# Mutating a minibinder against a dioxygenase beta subunit

The target is the beta subunit of an aromatic-ring-hydroxylating dioxygenase from Gammaproteobacteria.

Target sequence: MSENQLYTRVSEFLSLEADLLDHKAYDEWLALWEKSGLYIVPVEHDVTDFANHLNVAYDDDEMRQLRIARLSNGEAVSTVGAENTVRTLSRIRILEASDELVTVRCAYCLYENNKNGVRAFPANVEFILKPTEDSFLIQQKVARVMKSNEHLTTVSYLF

The starting minibinder, 65 residues long: EKKYPVLLKKGEPKFITKEELIEALEEAVEKGEPVADSSVVDLDEEELEEVKKIVKEAVEKKKKQ

In silico complex, binder last:
């Protein structure tokens, strides 16, 4: 696969992932994941040894399913009153590529509309993707979210 | 007395105290489980630094076992 073809397929996949979350297509979103994949929202942005540091989220398959169930049922306390989201992605860069792994970094912003108005959550997001015949599976997604003192109730969303 | 929501694996969400959050995170370290809880986002700067320090100390103590 050429570098241009790889970039196009990576960009389409990241757009699909964000589109599924924005439209609450959670079963389809869960299907994007390698079973052993990890969804991580770290507290400290300078570390990569995530398991030995404090995180907002460090989700294996079971925890991703639980988080989705909570969001679907309105049982996530921090998301009560949330109406919709819009995710924007830009600055998509392939950092490493092999037949087994593709490492991607992008700029990301989650816009959330709730009863208090619209809030923005900019982040640097990294993906480790496993190529398949037709697409990719997510082996790791790390969302390094810019912290704000004003969004105490909304960052428990999936990013 | 400030309380924090907790994302529970089973049943209903509940609010816990900072002390209860710290105990849960220390337990995760002892069990070799991921050190994470969504309620961490509700901590102010001083509380967050306190919790980060406690987690770091627990991880270091575990390594000496």
């Amino acid at each position: 696969m050429s570098e241009n073809q790889l970039y196009t397929r990576v960009s389409e996949f990241l757009s699909l992932e964000a589109d599924l979350l924005d439209h609450k297509a959670y079963d389809e979103w869960l299907a994007l994941w390698e079973k052993s994949g990890l969804y991580i929202v770290p507290v400290e942005h300078d570390v990569t040894d995530f398991a030995n540091h404090l995180n907002v989220a460090y989700d294996d398959d079971e925890m991703r399913q639980l988080r989705i169930a909570r969001l679907s049922n309105g049982e996530a306390v921090s998301t009560v009153g949330a109406e919709n989201t819009v995710r924007t992605l830009s600055r998509i860069r392939i950092l490493e590529a092999s037949d087994e792994l593709v490492t991607v970094r992008c700029a990301y912003c989650l816009y959330e509309n709730n009863k208090n108005g619209v809030r923005a959550f900019p982040a640097n997001v990294e993906f480790i993707l496993k190529p398949t015949e037709d697409s990719f599976l997510i082996q790791q997604k790390v969302a390094r979210v810019m912290k704000s003192n004003e969004h105490l109730t909304t960052v428990s969303y999936l990013f | 007395e400030k309380k924090y929501p907790v994302l529970l694996k089973k049943g209903e969400p509940k609010f816990i105290t900072k002390e209860e959050l710290i105990e849960a995170l220390e337990e995760a370290v002892e069990k070799g489980e991921p050190v994470a809880d969504s309620s961490v986002v509700d901590l102010d700067e001083e509380e967050l630094e306190e919790v980060k320090k406690i987690v770091k100390e627990a991880v270091e103590k575990k390594k000496k076992q």

The site centres on a target loop and strand running from Ala51 to Tyr58. Around them lie Val43 and Glu44, a helix bearing Met63 to Arg70, and the stretch from Ser148 to Val155.

All structures and outcomes here are computed, and none has been confirmed by experiment. Each design is compared with its parent, the best design so far. Mutated residues are always the binder's.

## Design 1: G11Y and V35D

Problem: Gly11 grazes target Arg70 and Glu75. Loop residue Val35 rests on target Leu54 and forms backbone hydrogen bonds with Asn55. What do tyrosine and aspartate do here?

Solution: The pair is predicted to be very damaging, leaving no reliable pose. Burying a charge against leucine may be costly, though the tyrosine could also contribute.

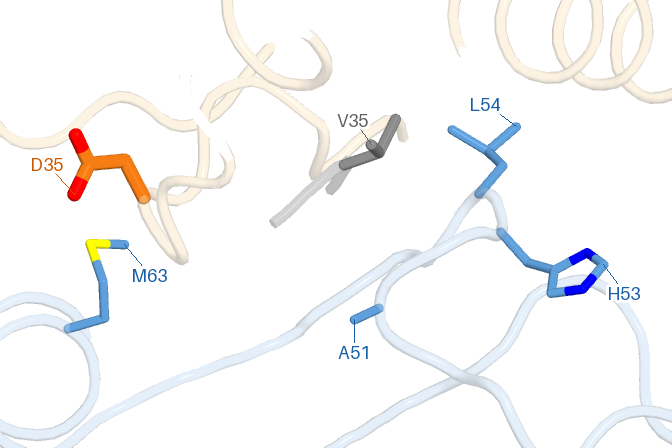
V35D on the parent's pose near target His53 and Leu54, with the old side chain gray, the new one orange and target residues blue. Dashes in these pictures mark polar contacts in a single prediction; only those that persist from model to model count as bonds in the text.

## Design 2: P34V and A36W

Problem: In the same loop, Pro34 touches target Tyr58, while Ala36 sits against target Asn55, Ala57 and Tyr58. How do valine and tryptophan fare?

Solution: The design is predicted to bind far worse and cannot be placed with confidence. Tryptophan may overfill the space, or the loop may miss proline's rigidity.

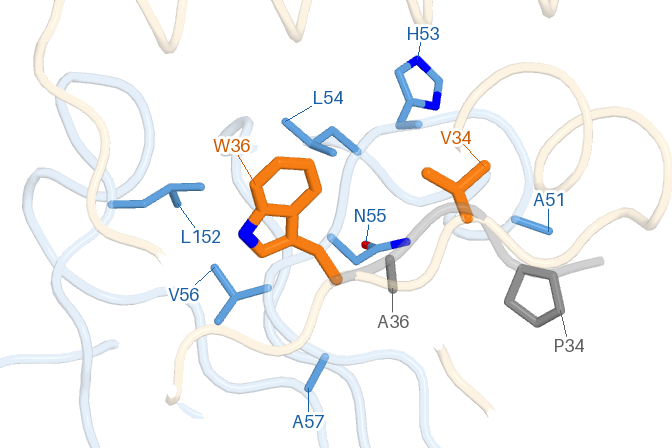
P34V and A36W beside target Leu54, Asn55 and Ala57.

## Design 3: V59K

Problem: Val59, in the third helix, leans on target Asn52. What happens with lysine?

Solution: The modelled interface deteriorates sharply, and no dependable pose emerges. A long, charged side chain probably cannot reproduce valine's compact fit.

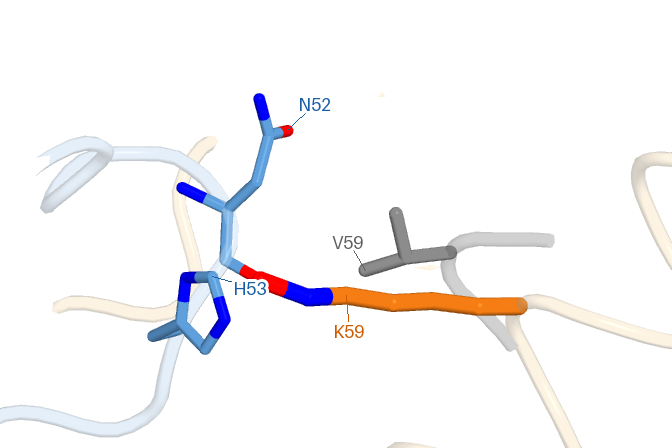
V59K near target Asn52 and His53.

## Design 4: V41A

Problem: Val41, in the second helix, contacts target Val56 and Val155. What does trimming it to alanine do?

Solution: This mutation is predicted to be advantageous, and the design becomes the parent. Ala41 touches target Val56 and Leu152. Binder Leu7 reaches target Arg67, and binder Pro34 and Val35 engage target Ala51, although binder Ser38 loses its hydrogen bond to target Arg67. The smaller side chain may let the binder settle closer.

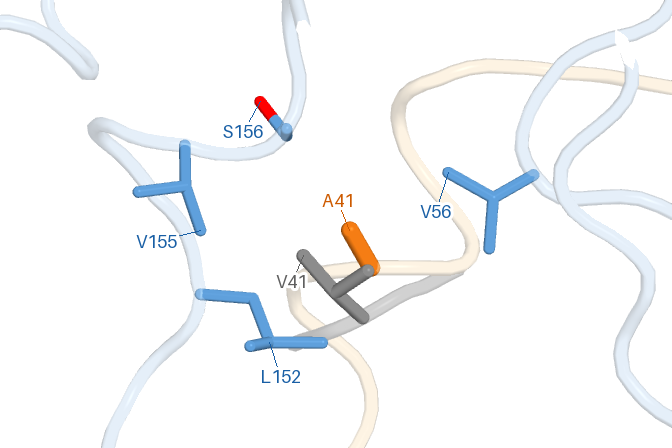
V41A among target Val56, Leu152 and Val155.

## Design 5: L8N, P13M and D37N

Problem: On the binder's strands, Leu8 brushes target Leu66 and Arg70, and Pro13 lies against that arginine. Loop residue Asp37 pairs its backbone with target Asn55. How do two asparagines and a methionine compare?

Solution: The design comes out ahead in the prediction, and all three mutations carry forward. Met13 and Asn37 keep the old contacts, while Asn8 skims target Met63 and Leu66. The contacts do not explain the gain.

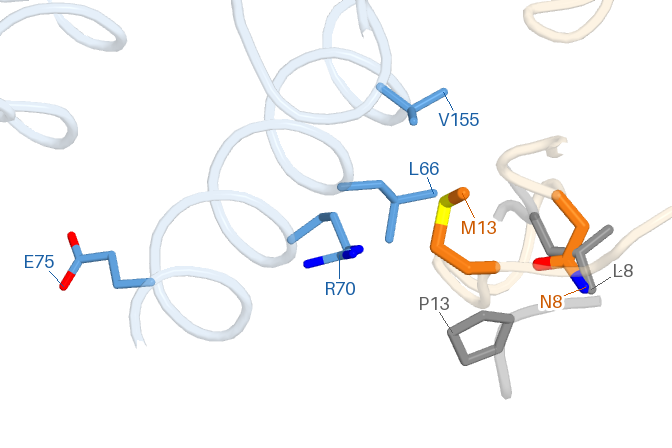
L8N and P13M near target Leu66, Arg70 and Val155.

## Design 6: L7E, L25A and V40I

Problem: Leu7, on the first strand, nestles among target Met63, Arg67 and Arg70. Helical residues Leu25 and Val40 both meet target Leu54, and Val40 also touches target Val56. What follows from changing all three?

Solution: The combination is expected to reduce affinity greatly. Glu7 forms a salt bridge with target Arg70 but loses its other partners, Ala25 has no steady contact, and Ile40 keeps valine's. Lost hydrophobic packing likely outweighs the new charge pair.

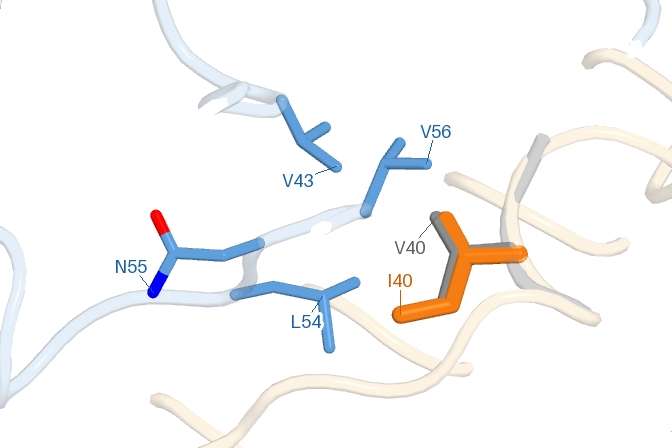
V40I beside target Leu54 and Val56.

## Design 7: L7K, A41I and K52R

Problem: Leu7 lies on the target helix, Ala41 on target Val56 and Leu152, and third-helix Lys52 on target Val43 and Glu44. How do lysine, isoleucine and arginine perform?

Solution: This design falls far behind in the prediction, with no trustworthy pose. Charge at position 7 and bulk at 41 are plausible causes, but neither is isolated.

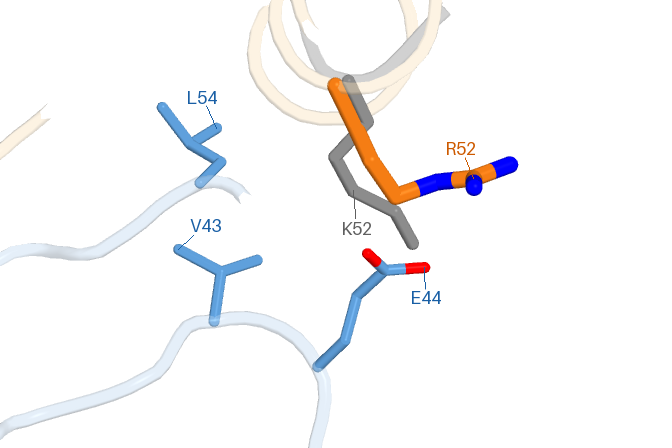
K52R on the parent's pose near target Val43 and Glu44.

## Design 8: V35L, D42E and K52L

Problem: Val35 covers target Leu54, second-helix Asp42 hydrogen-bonds to target His151, and Lys52 meets target Val43 and Glu44. What do two leucines and a glutamate bring?

Solution: Predicted binding is worse. Leu35 keeps its backbone bonds but leaves target Leu54 for Asn52 and His53. Glu42 has a backbone hydrogen bond with target His151. Leu52 picks up target Leu54 as binder Val51 loses it, and this repacking may fit less well.

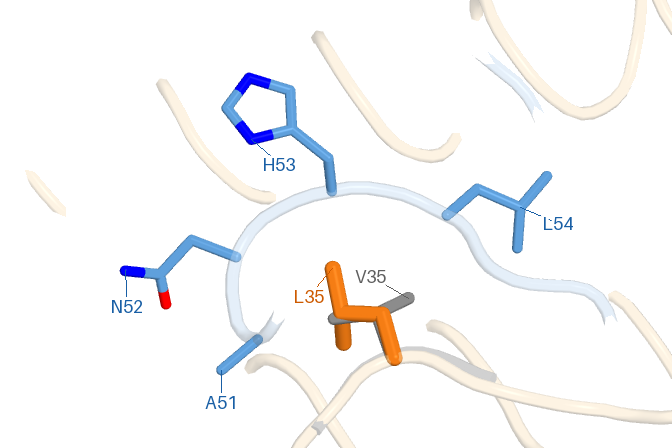
V35L alongside target Asn52, His53 and Leu54.

## Design 9: N8L, V40N and A41V

Problem: Asn8 lightly touches target Met63 and Leu66. Val40 and Ala41 share target Val56 and contact target Leu54 and Leu152 respectively. What if two reversions accompany an asparagine at 40?

Solution: The mutations are predicted to be severely damaging, and the binder's placement becomes uncertain. Asparagine probably suits this hydrophobic patch poorly, while Val41 undoes an earlier gain.

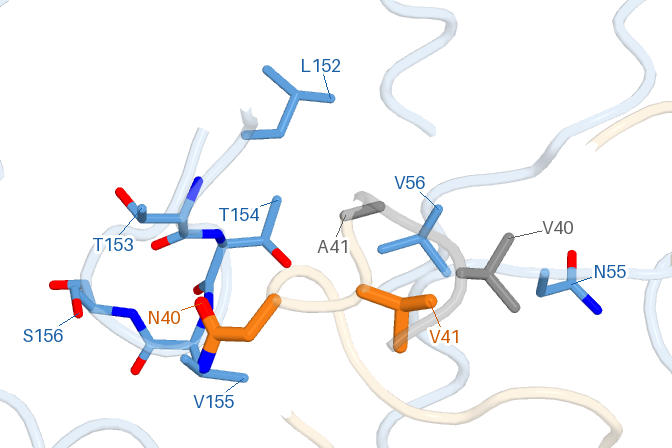
V40N and A41V on the parent's pose near target Val56, Leu152 and Val155.

## Design 10: K9I

Problem: Loop residue Lys9 only just reaches target Leu66. Does isoleucine make a difference?

Solution: The modelled interface deteriorates. Ile9 is just as peripheral, and binder Leu7 loses target Met63, which suggests an indirect effect on the neighbouring strand.

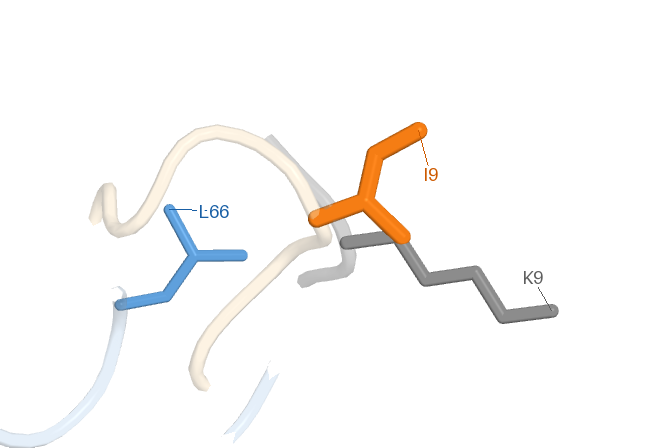
K9I next to target Leu66.

## Design 11: V6P, M13P and A41V

Problem: Val6, on the first strand, has no lasting target contact. Met13 rests on target Arg70, and Ala41 on target Val56 and Leu152. What do two prolines and a valine do?

Solution: The design is predicted to bind much worse. The pose shifts, Val41 merely grazes target Thr153, and binder Val40 loses target Leu54 and Val56. Pro6 stays free and Pro13 keeps target Arg70. Crowding at 41 or a strand distorted by proline could be responsible.

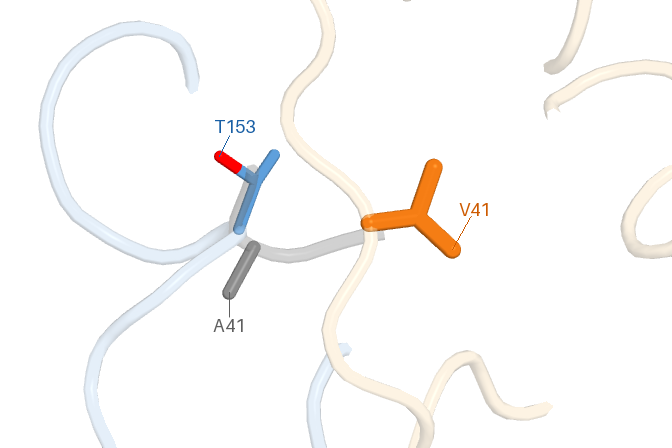
A41V near target Thr153, with the parent laid onto the new pose.

## Design 12: N37V and E45D

Problem: Asn37 bonds backbone to backbone with target Asn55, and third-helix Glu45 brushes target Lys147. How do valine and aspartate compare?

Solution: A large drop in affinity is expected. Val37 keeps the bond and Asp45 gains a salt bridge to target Lys147, but binder Pro34 loses target Ala51 and binder Val40 loses target Val56. Valine's branching may strain the loop.

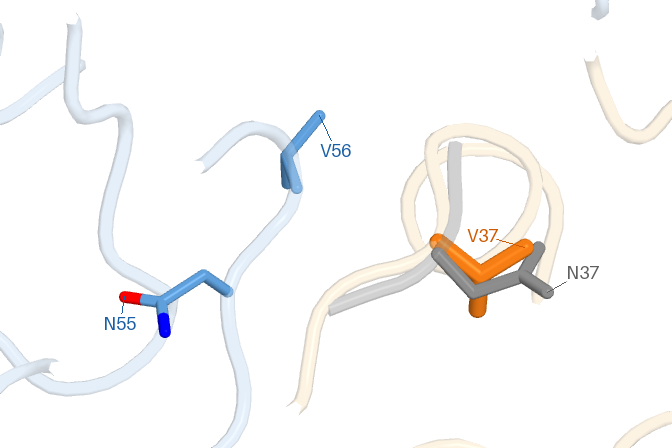
N37V beside target Asn55 and Val56.

## Design 13: L25M and V59S

Problem: Leu25, in the first helix, touches target Leu54, and Val59 touches target Asn52. What happens with methionine and serine?

Solution: The design comes out far behind in the prediction and has no convincing pose. Serine, like lysine before it, may lack the nonpolar shape needed at 59, though methionine could share the blame.

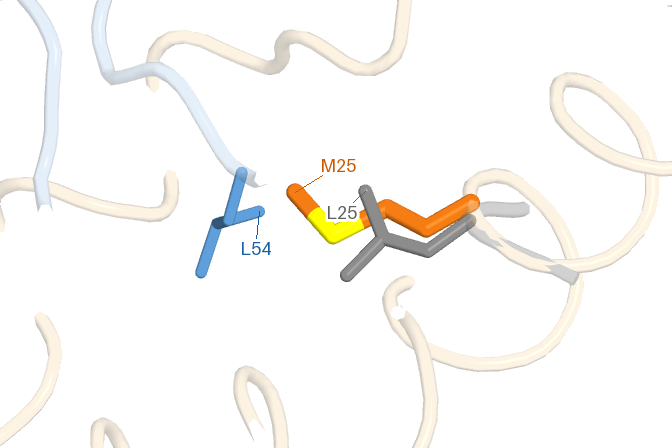
L25M near target Leu54.

## Design 14: V35Y and N37Y

Problem: Val35 and Asn37 both bond to the backbone of target Asn55, and Val35 also engages target Ala51 and Leu54. What does a tyrosine at each position do?

Solution: The modelled interface deteriorates badly, with no reliable placement. The rings may be too bulky to let the backbones meet.

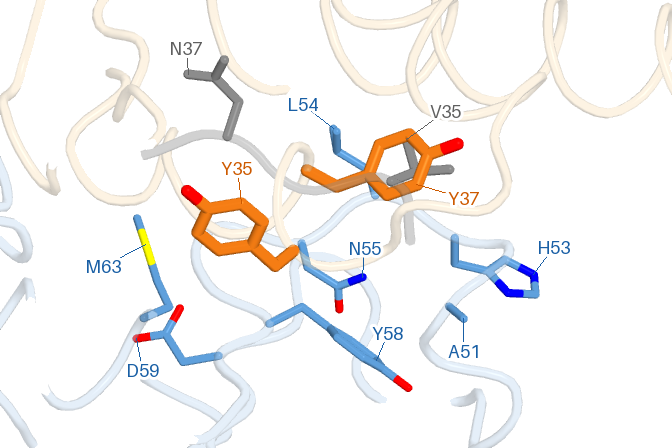
V35Y and N37Y on the parent's pose near target Leu54, Asn55 and Tyr58.

## Design 15: D42Y and E45W

Problem: Asp42 hydrogen-bonds to target His151, and Glu45 skims target Lys147. What if both acids become aromatic?

Solution: The pair is predicted to be tolerated, with about the same result, so the parent stays. Tyr42 hydrogen-bonds to target Thr154 and Trp45 lies against target Lys147, while binder Ala41 loses target Val56. Gains and losses may cancel.

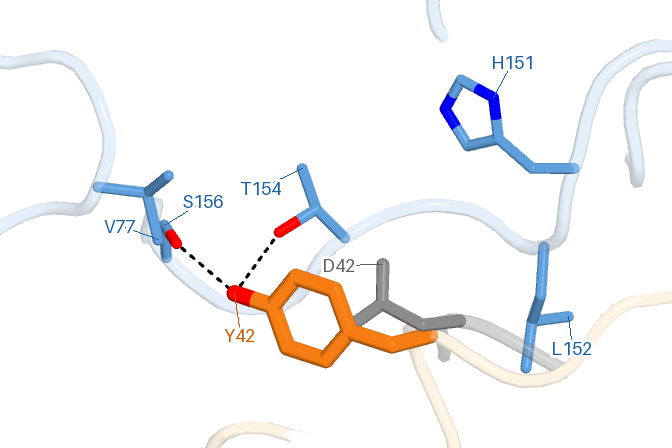
D42Y near target His151, Leu152 and Thr154.

## Design 16: V6S and V35I

Problem: Val6 has no steady partner, while Val35 rests on target Leu54 and bonds to the backbone of target Ala51 and Asn55. How do serine and isoleucine fare?

Solution: The pair is expected to enhance affinity, and both are kept. Ser6 remains free. Ile35 holds target Leu54 and Asn55 and adds Asn52, but loses the Ala51 bond. Binder Asp42 now engages target Leu152. Isoleucine may extend valine's reach while preserving its branching, though serine's share is unknown.

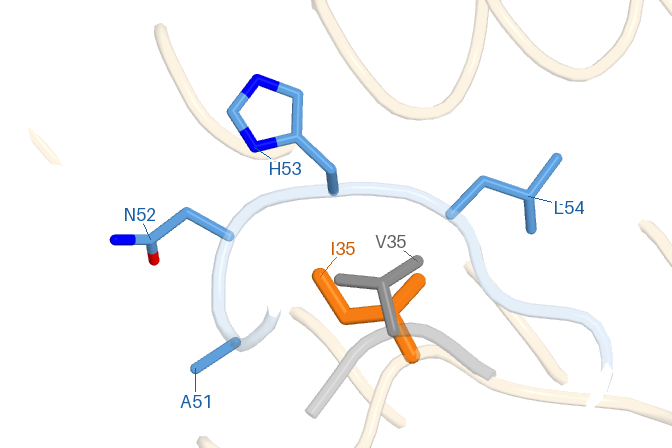
V35I alongside target Asn52 and Leu54.

## The final design

Design 16 is the best overall. It carries V6S, L8N, P13M, V35I, D37N and V41A, has a confidently modelled interface, and is predicted to bind far better than the start.

Final sequence: EKKYPSLNKKGEMKFITKEELIEALEEAVEKGEPIANSSVADLDEEELEEVKKIVKEAVEKKKKQ

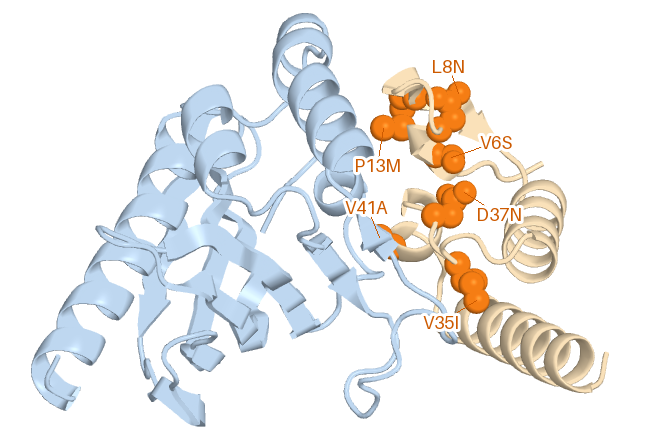
The final complex, with the target pale blue, the binder pale orange and side chains that differ from the start as orange spheres.

## What this target wants

The predictions favor a binder whose residues 35, 37 and 38 pair their backbone with target Asn55 and Val56. Around these bonds, nonpolar Leu25, Ile35, Val40 and Val55 of the binder enclose target Leu54. Binder Leu7 and Met13 supply hydrophobic packing around target Arg70, and compact Val59 meets target Asn52.

Single mutations give the clearest guidance, favoring small alanine at 41, valine over lysine at 59, and lysine over isoleucine at 9. Combined mutations suggest keeping isoleucine or valine at 35, alanine at 36 and asparagine at 37, while 42 and 45 can accept aromatics. The predictions disfavor designs with large rings at 35 to 37, or with polar or charged side chains at 7, 35, 40 or 59. Where a new salt bridge comes with lost packing, predicted binding is worse.